# Interface mutations in a nanobody designed against a bacterial rRNA maturation factor

## Target and starting design

The target was a bacterial rRNA maturation factor, possibly a single domain of the full protein. The site was a largely helical surface where hydrophobic and aromatic side chains lay among charged ones.

Target sequence: MIKVLVAKKNNYPVSVPKIKRVMSKFFTEQGIVSDADVNIMVVGEKEMLRIGRKYLSKKEPIHNVLSFVSGDIKKPFIDPPDRVLHLGDIAVCYPVAVKEACEEGILVEEKVIELLIHGAYHLLGVHHE

Starting nanobody sequence: QVQLVESGGGMVQPGGSLRLSCAASGFTTPPLFESWVRRAPGKGPEWVSDISRKGSNKWYADSVKGRFTISRDNAKNTLYLQMNSLKPEDTALYYCARFDLNPDDFFSHWGQGTQVTVSS

Computed backbone of the complex, before any changes:
């Protein structure tokens, strides 16, 4: 099914089981029915700046969320290496999420989930039928 | 039930401006986030802009940065897209989308679209 892998860099207080459940439901609702995985990283400002520098053309202010599509996911099935669709990676900056949650008057975990779903939406691109 | 209705499209000359509206009705909770997406003739959907639940996060496609502004009036339950400095390549059918998380279920809703035509 859909495997959601979650890594937290500094033991940030978010529910990994809740993130896995909500993100799995999001991908299922978007039509991902085959075996697939996605990597989610909950990171600090230093790591988010490092990720941004590595994968973006220019240095930018710290992003609240970044998404990176897996390499060549359109490769046809001739001999698939593991029969799993690798959707890509999503990183959320926990300290930025804390600041924005405070400004918005919502729980930090609510903000983290909002940012992760937004990142996943862009990971899949846009569909309209 | 729930409904999204776009309006404000039309014909405009290059360099002109339009403001699109997306009126939401039947929803009992705030959205998780909202989006504008466009579909040019013969092309697939192209993402334009997003706005977060509280309106404090706004994101733009590179092709529209500096020209388009997304906003929301929570009292009117209406999403807006202010489009300035319009170009012929902005010609498309523009859809609004709304994404909800209710408690553990995810839902997406789409409007019917409003046509924007930019021509000399």
């Amino acid at each position: 099914m859909i495997k959601v892998l979650v890594a937290k860099k500094n033991n940030y207080p978010v529910s990994v089981p809740k993130i896995k459940r909500v993100m799995s439901k999001f991908f299922t609702e978007q039509g991902i029915v085959s075996d697939a995985d996605v990597n989610i990283m909950v990171v600090g400002e230093k790591e988010m700046l490092r990720i941004g520098r590595k994968y973006l053309s220019k240095k930018e202010p710290i992003h609240n969320v970044l998404s990176f599509v897996s390499g060549d996911i359109k490769k046809p099935f001739i001999d698939p290496p593991d029969r799993v669709l690798h959707l890509g990676d999503i990183a959320v900056c926990y300290p930025v999420a804390v600041k924005e949650a405070c400004e918005e008057g919502i729980l930090v975990e609510e903000k983290v989930i909002e940012l992760l779903i937004h990142g996943a939406y862009h990971l899949l691109g846009v569909h309209h039928e | 039930q729930v409904q999204l209705v776009e309006s404000g499209g039309g014909m405009v000359q290059p360099g002109g401006s339009l403001r699109l509206s997306c009126a939401a009705s039947g929803f009992t909770t705030p959205p998780l986030f909202e989006s504008w997406v466009r579909r040019a003739p013969g092309k697939g959907p192209e993402w334009v802009s997003d706005i977060s639940r509280k309106g404090s996060n706004k994101w733009y496609a590179d092709s529209v940065k500096g020209r388009f502004t997304i906003s929301r009036d929570n009292a009117k339950n209406t999403l807006y897209l202010q489009m300035n400095s319009l170009k012929p390549e902005d010609t498309a059918l523009y859809y609004c989308a709304r994404f909800d998380l209710n408690p553990d279920d995810f839902f997406s809703h789409w409007g019917q679209g409003t046509q924007v035509t930019v021509s000399s």

Every structure and outcome described here is a model's prediction, and none comes from an experiment. Residues are numbered sequentially along each chain, without an antibody numbering scheme.

In the starting design, binder F33 and S35 (CDR1), W47 (framework) and F99 (CDR3) gathered around target Y121. CDR2 faced target E100, E104, E110, L115 and H118, while CDR3 also reached target K25, F26, E29, I113 and I117. Each mutant was made from, and compared with, the best design so far, called the reference.

## S35A and R53G

Our calculations indicated that S35A with R53G disfavored complex formation. In the reference, binder S35 lay against target Y121 and hydrogen-bonded to it, and binder R53 formed a salt bridge with target E110. The mutations removed the polar groups responsible, but the mutant could not be placed reliably, so the cause of the decline remained open. The starting design stayed the reference.

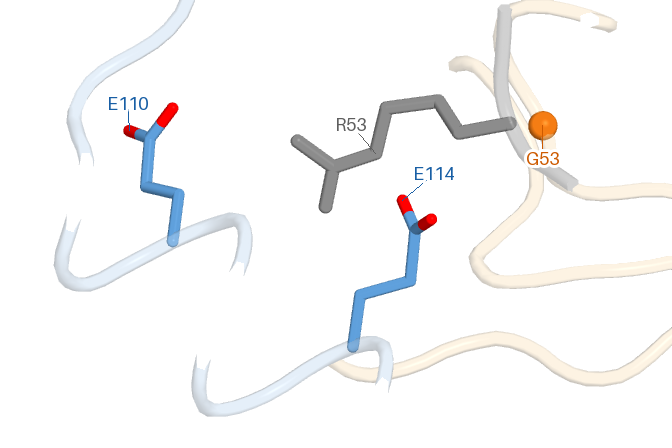
R53G near target E110 and E114, overlaid on the reference pose, with the old side chain in gray, the new residue in orange and target residues in blue. Only one of the repeated predictions is pictured each time, with dashes for its possible hydrogen bonds; only those that persist from model to model count as bonds in the text.

## S35V and D50W

Predicted binding, given S35V and D50W, dropped. Valine removed the hydroxyl that had bonded to target Y121, and tryptophan replaced the CDR2 carboxylate that had bonded to target H118. Added bulk may have crowded these neighboring rings, although no dependable pose was available to show it. Neither mutation was kept.

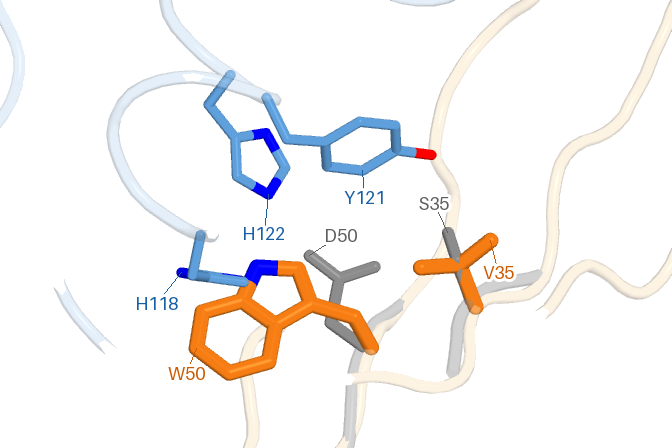
D50W and S35V overlaid on the reference pose, with target H118, Y121 and H122.

## F33L and F99H

The computed consequence of F33L with F99H was greatly strengthened binding. Binder L33 packed against target I117 and Y121, as the phenylalanine had. Binder H99 kept the contact with target Y121, added a hydrogen bond to it and also reached target F26. Elsewhere, binder L32 gained contact with target I113, and binder W59 formed a hydrogen bond to target H118.

Histidine offers a flat ring with polar nitrogens, which plausibly suited a tyrosine partner, and the smaller leucine may have let neighboring residues settle closer. Their contributions could not be separated, and both entered the new reference.

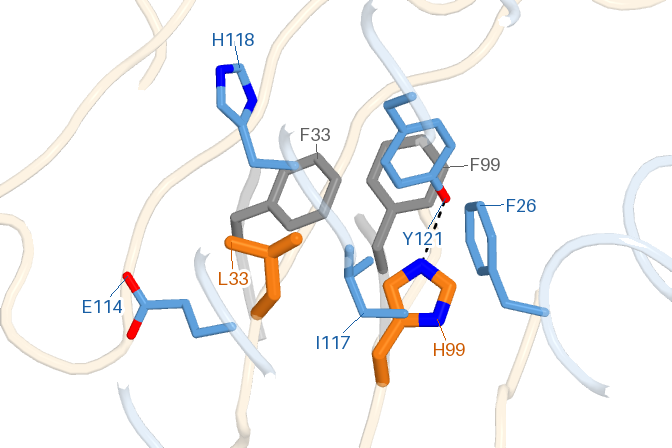
F33L and F99H with target F26, E114, I117, H118 and Y121.

## R53G and K54T

In our computational screen, R53G with K54T was predicted to strengthen binding. Binder R53 had touched target I106 and paired with target E110, whereas G53 had no lasting contact. Binder T54 preserved the lysine's packing against target E104 and added a hydrogen bond to it. Target E114 also gained packing from binder S52 and a hydrogen bond from binder N57.

Shedding long side chains may have allowed CDR2 to fit more closely, outweighing the loss of positive charge beside an acidic surface. This mutant became the reference.

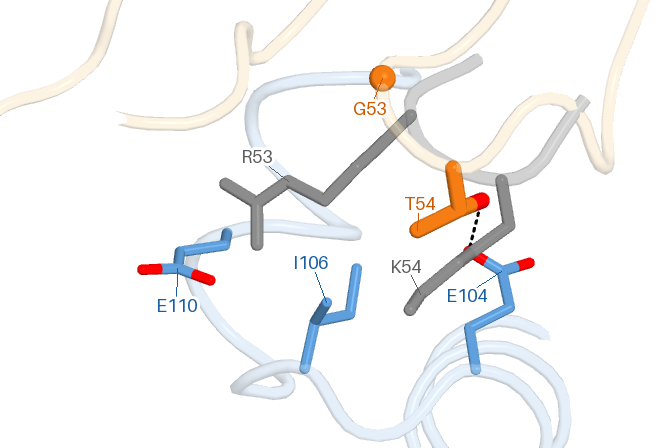
K54T and R53G with target E104, I106 and E110.

## L32H and N102E

L32H with N102E seemed to diminish modelled affinity sharply. In CDR1, L32 had rested against target E110, I113 and E114. Histidine still packed against the latter two and made hydrogen bonds at target E110 and E114, involving the target backbone. In CDR3, E102 made a backbone hydrogen bond to target K18, where N102 had lacked a stable partner.

Binder D105 gained a salt bridge with target K25, while binder P45 lost a backbone hydrogen bond to target H128. The new polar contacts may not have repaid the cost of burying histidine in place of leucine. The reference was retained.

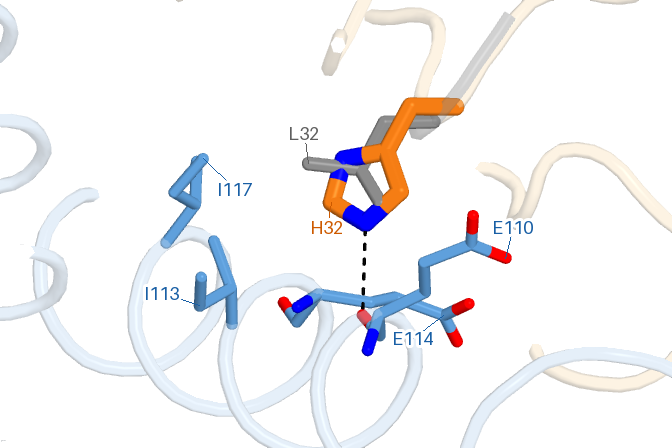
L32H with target E110, I113, E114 and I117.

## L33H and W59E

For L33H with W59E, the model expected binding to fall steeply. Binder L33 had packed against target I117 and Y121, and W59 in CDR2 had covered target L115 and H118 while hydrogen-bonding to the latter. No reliable pose emerged. Replacing nonpolar surface with polar or charged groups probably undermined this packing, and the mutant was discarded.

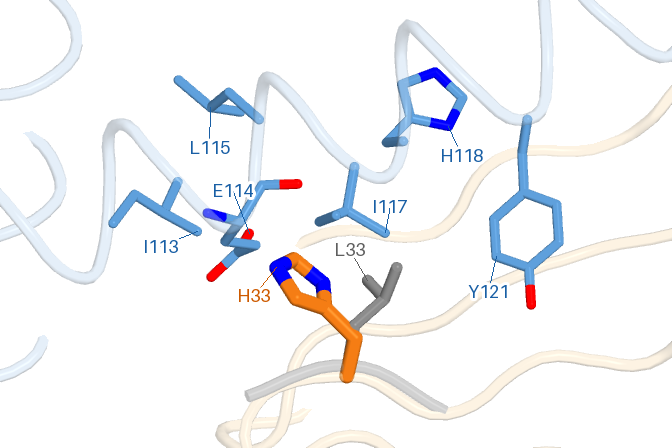
L33H overlaid on the reference pose, with target I113, E114, L115, I117, H118 and Y121.

## L101F and S108D

Our calculations indicated that L101F with S108D, both in CDR3, strongly disfavored complex formation. Binder L101 had contacted target K18, E110 and I113, and binder S108 had hydrogen-bonded to target E29. The mutant's placement was uncertain. Aspartate beside that glutamate would exchange a hydrogen-bond donor for a like charge, a plausible penalty, although the phenylalanine could also have contributed. The reference stood.

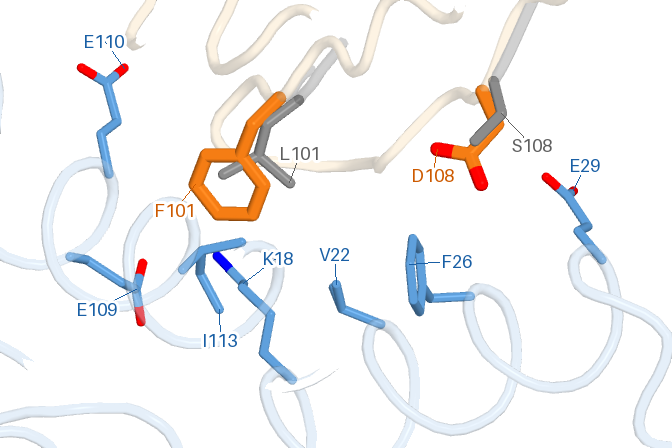
L101F and S108D with target K18, V22, F26, E29, E109, E110 and I113.

## L101Y and F106V

Predicted binding, given L101Y and F106V, stayed about level. Binder Y101 gave up target K18 but kept E110 and I113, reached target L107 and E109, and hydrogen-bonded to E109. Also in CDR3, V106 retained contact with target V22 and a backbone hydrogen bond to target K25, but lost the phenylalanine's packing against target K25, F26 and I117.

Binder N102 and D105 gained polar contacts with target K18 and K25, respectively. Gains along the loop may have offset the loss of the ring. Neither mutation was carried forward.

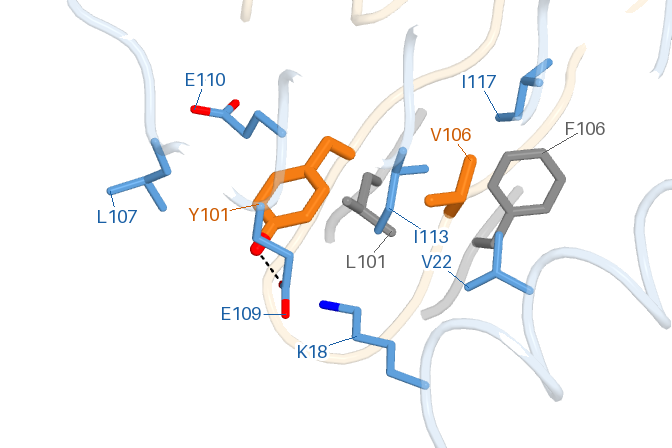
L101Y and F106V with target K18, V22, L107, E109, E110, I113 and I117.

## N102D and F107E

The computed consequence of N102D with F107E was essentially preserved binding. Binder position 102 had no persistent target contact with either side chain, and position 107 only grazed target K25 before and after. These CDR3 side chains apparently lay far enough from the interface to tolerate negative charge. The reference was unchanged.

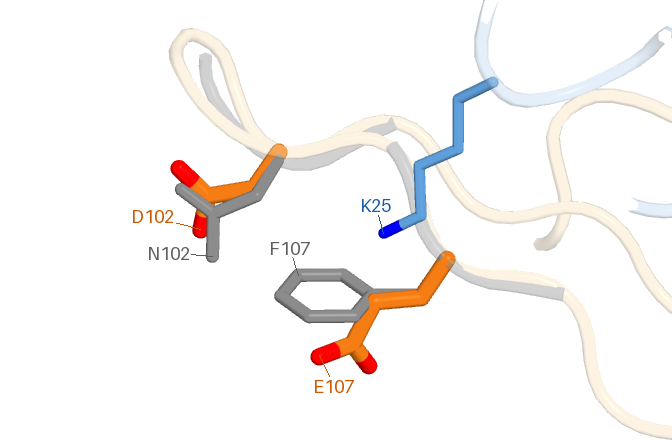
F107E and N102D with target K25.

## S35H and L101Y

In our computational screen, S35H with L101Y was predicted to weaken binding greatly. Binder H35 kept contact with target Y121 and added a hydrogen bond. Binder Y101 retained the leucine's partners, reached target V22 and hydrogen-bonded to target E109. However, binder L33 shifted from target Y121 to H118, binder W47 lost target H122, and binder P45 lost its backbone bond to target H128.

Because L101Y had been tolerated alongside F106V, crowding by the larger residue at position 35 was the likelier cause, though it was not tested alone. The mutant was dropped.

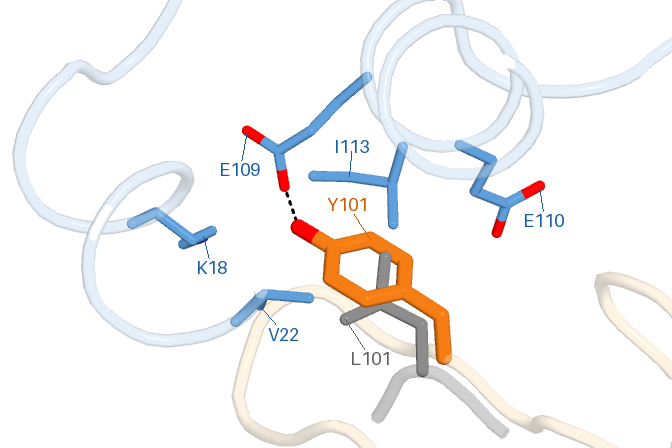
L101Y with target K18, V22, E109, E110 and I113.

## N57K and L101V

N57K with L101V seemed to diminish predicted affinity severely. Binder N57 had hydrogen-bonded to both target E100 and E114. Lysine formed a salt bridge with E100 but released E114, which also lost its contact with binder S52. The shorter binder V101 only brushed target K18, E110 and I113. The new charge pair apparently could not compensate for looser contacts in both loops, and the reference was kept.

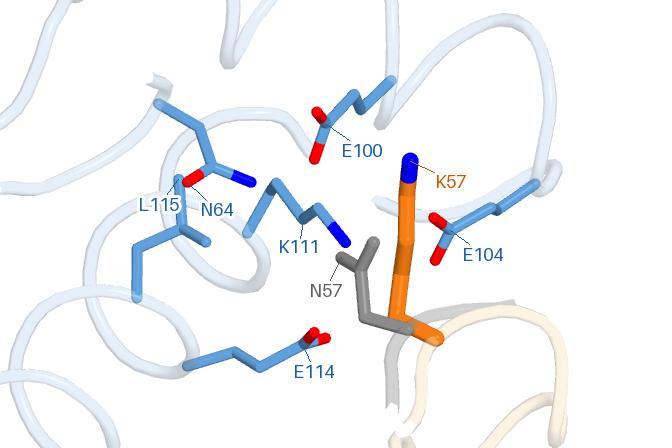
N57K with target N64, E100, E104, K111, E114 and L115.

## N57H and N102W

For N57H with N102W, the model expected binding to fall sharply. Binder H57 lay against target E100 and hydrogen-bonded to target E104, replacing the asparagine's bonds to E100 and E114. Binder W102 bonded to target K18 only through the backbone, and binder W110 gained contact with target Q30.

Binder S52 again lost target E114, and binder P45 lost target H128. Both replacements of N57 thus loosened CDR2 from target E114, suggesting that the compact amide fitted best, although each came with a second mutation. This pair was not adopted.

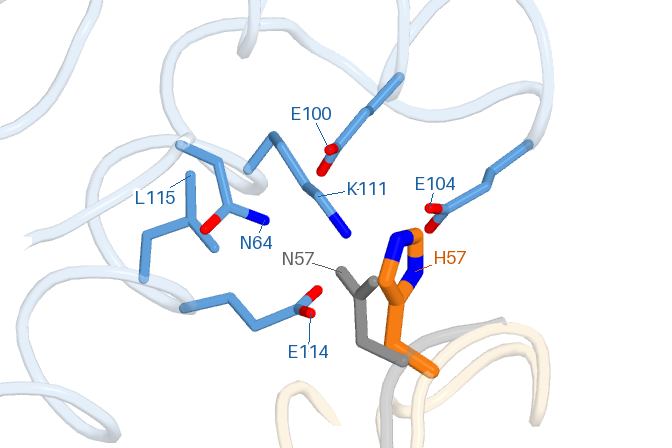
N57H with target N64, E100, E104, K111, E114 and L115.

## W59R and F106W

Our calculations indicated that W59R with F106W strongly disfavored complex formation. Arginine removed the indole that had covered target L115 and H118, while tryptophan enlarged the ring seated among target V22, K25, F26 and I117. Lost packing or crowding could have been responsible, but the model found no convincing arrangement to distinguish them. The reference remained in place.

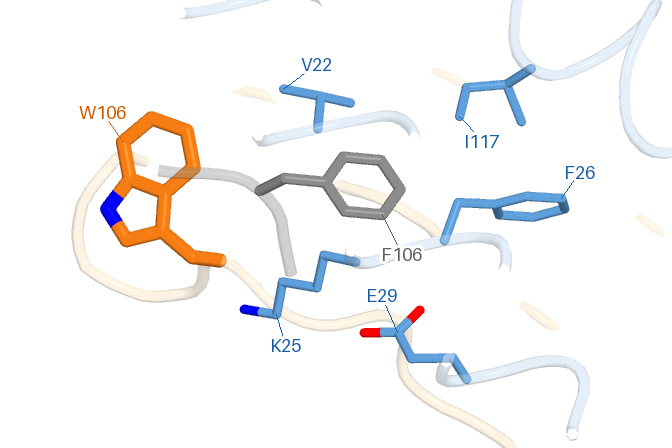
F106W overlaid on the reference pose, with target V22, K25, F26, E29 and I117.

## L32F and S108T

Predicted binding, given L32F and S108T, dropped steeply. The mutated residues' own contacts did not explain this: binder F32 still met target E110, I113 and E114, and binder T108 still bonded to target E29.

Elsewhere, binder L33 lost target Y121 as binder S35 and D50 gained interactions with it. Binder T54 lost packing against target E104, and binder N57 switched from target E100 to E104. Extra bulk may have nudged the interface into a poorer fit. Neither mutation was retained.

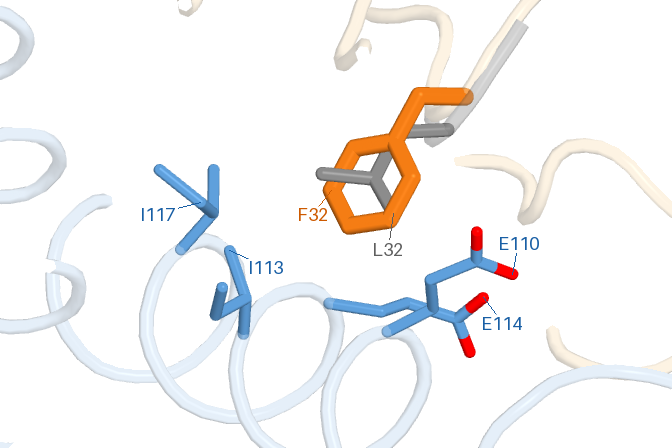
L32F with target E110, I113, E114 and I117.

## S35A and S52G

The computed consequence of S35A with S52G was strengthened binding. Binder A35 packed against target Y121 like the serine, which made no hydrogen bond there in this reference. In CDR2, G52 kept only a faint contact with target E114. Binder L33 exchanged target I117 for E114 and H118, and binder W47 reached target G125.

Smaller residues may have let their hydrophobic neighbors settle more fully. S35A had accompanied a predicted loss earlier, when the serine still bonded to target Y121, so its effect probably depended on its surroundings. This mutant became the reference.

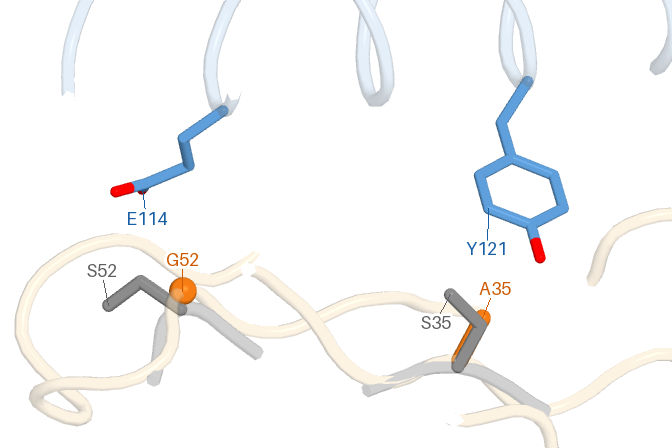
S35A and S52G with target E114 and Y121.

## S56E and F106P

In our computational screen, S56E with F106P was predicted to weaken binding greatly. Binder S56 in CDR2 had rested against target E104, which would be expected to repel a glutamate. Proline removed the ring contacting target V22, K25, F26 and I117, and may have distorted the CDR3 backbone that bonded to K25. Without a trustworthy pose, both explanations remained tentative. The mutant was discarded.

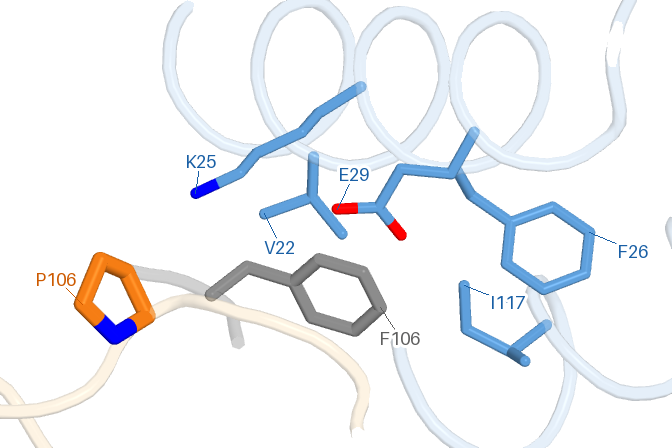
F106P overlaid on the reference pose, with target V22, K25, F26, E29 and I117.

## The resulting design

The best design carried F33L, S35A, S52G, R53G, K54T and F99H. It was predicted to bind far better than the starting nanobody, with a confidently modelled interface.

Final sequence: QVQLVESGGGMVQPGGSLRLSCAASGFTTPPLLEAWVRRAPGKGPEWVSDIGGTGSNKWYADSVKGRFTISRDNAKNTLYLQMNSLKPEDTALYYCARHDLNPDDFFSHWGQGTQVTVSS

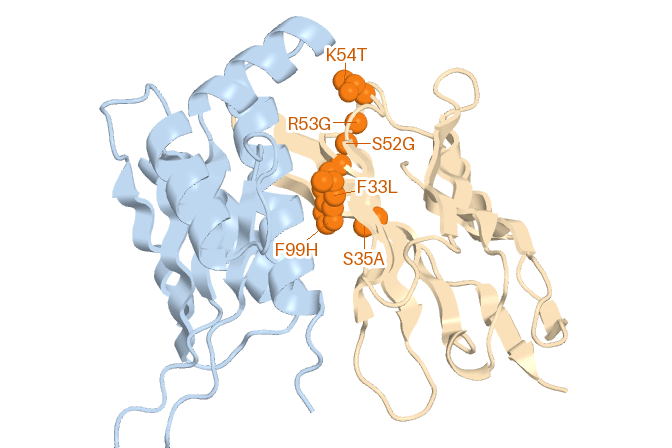
The final complex, with the target in pale blue, the binder in pale orange and side chains that differ from the start as orange spheres.

## What the predictions favored

Around target H118 and Y121, the predictions favored compact binder residues: leucine at 33, alanine at 35 and a hydrogen-bonding histidine at 99, supported by W47, D50 and W59. Facing target E100, E104 and E114, they favored a CDR2 with glycines at 52 and 53 and short, neutral polar residues at 54, 56 and 57. Binder leucines at 32 and 101 covered target I113, binder F106 filled the patch around target F26, and binder S108 bonded to target E29. Tyrosine at 101 with valine at 106 was a comparable alternative.

Since mutations came in pairs, these preferences remained inferences. The predictions argued against extra bulk at binder positions 32, 35 and 50, charged replacements for W59, larger residues at 57, proline or tryptophan at 106, and acidic side chains at 56 or 108 opposite target glutamates. New hydrogen bonds and salt bridges often appeared in mutants predicted to bind much more weakly, so a close overall fit seemed to matter more than any added polar contact.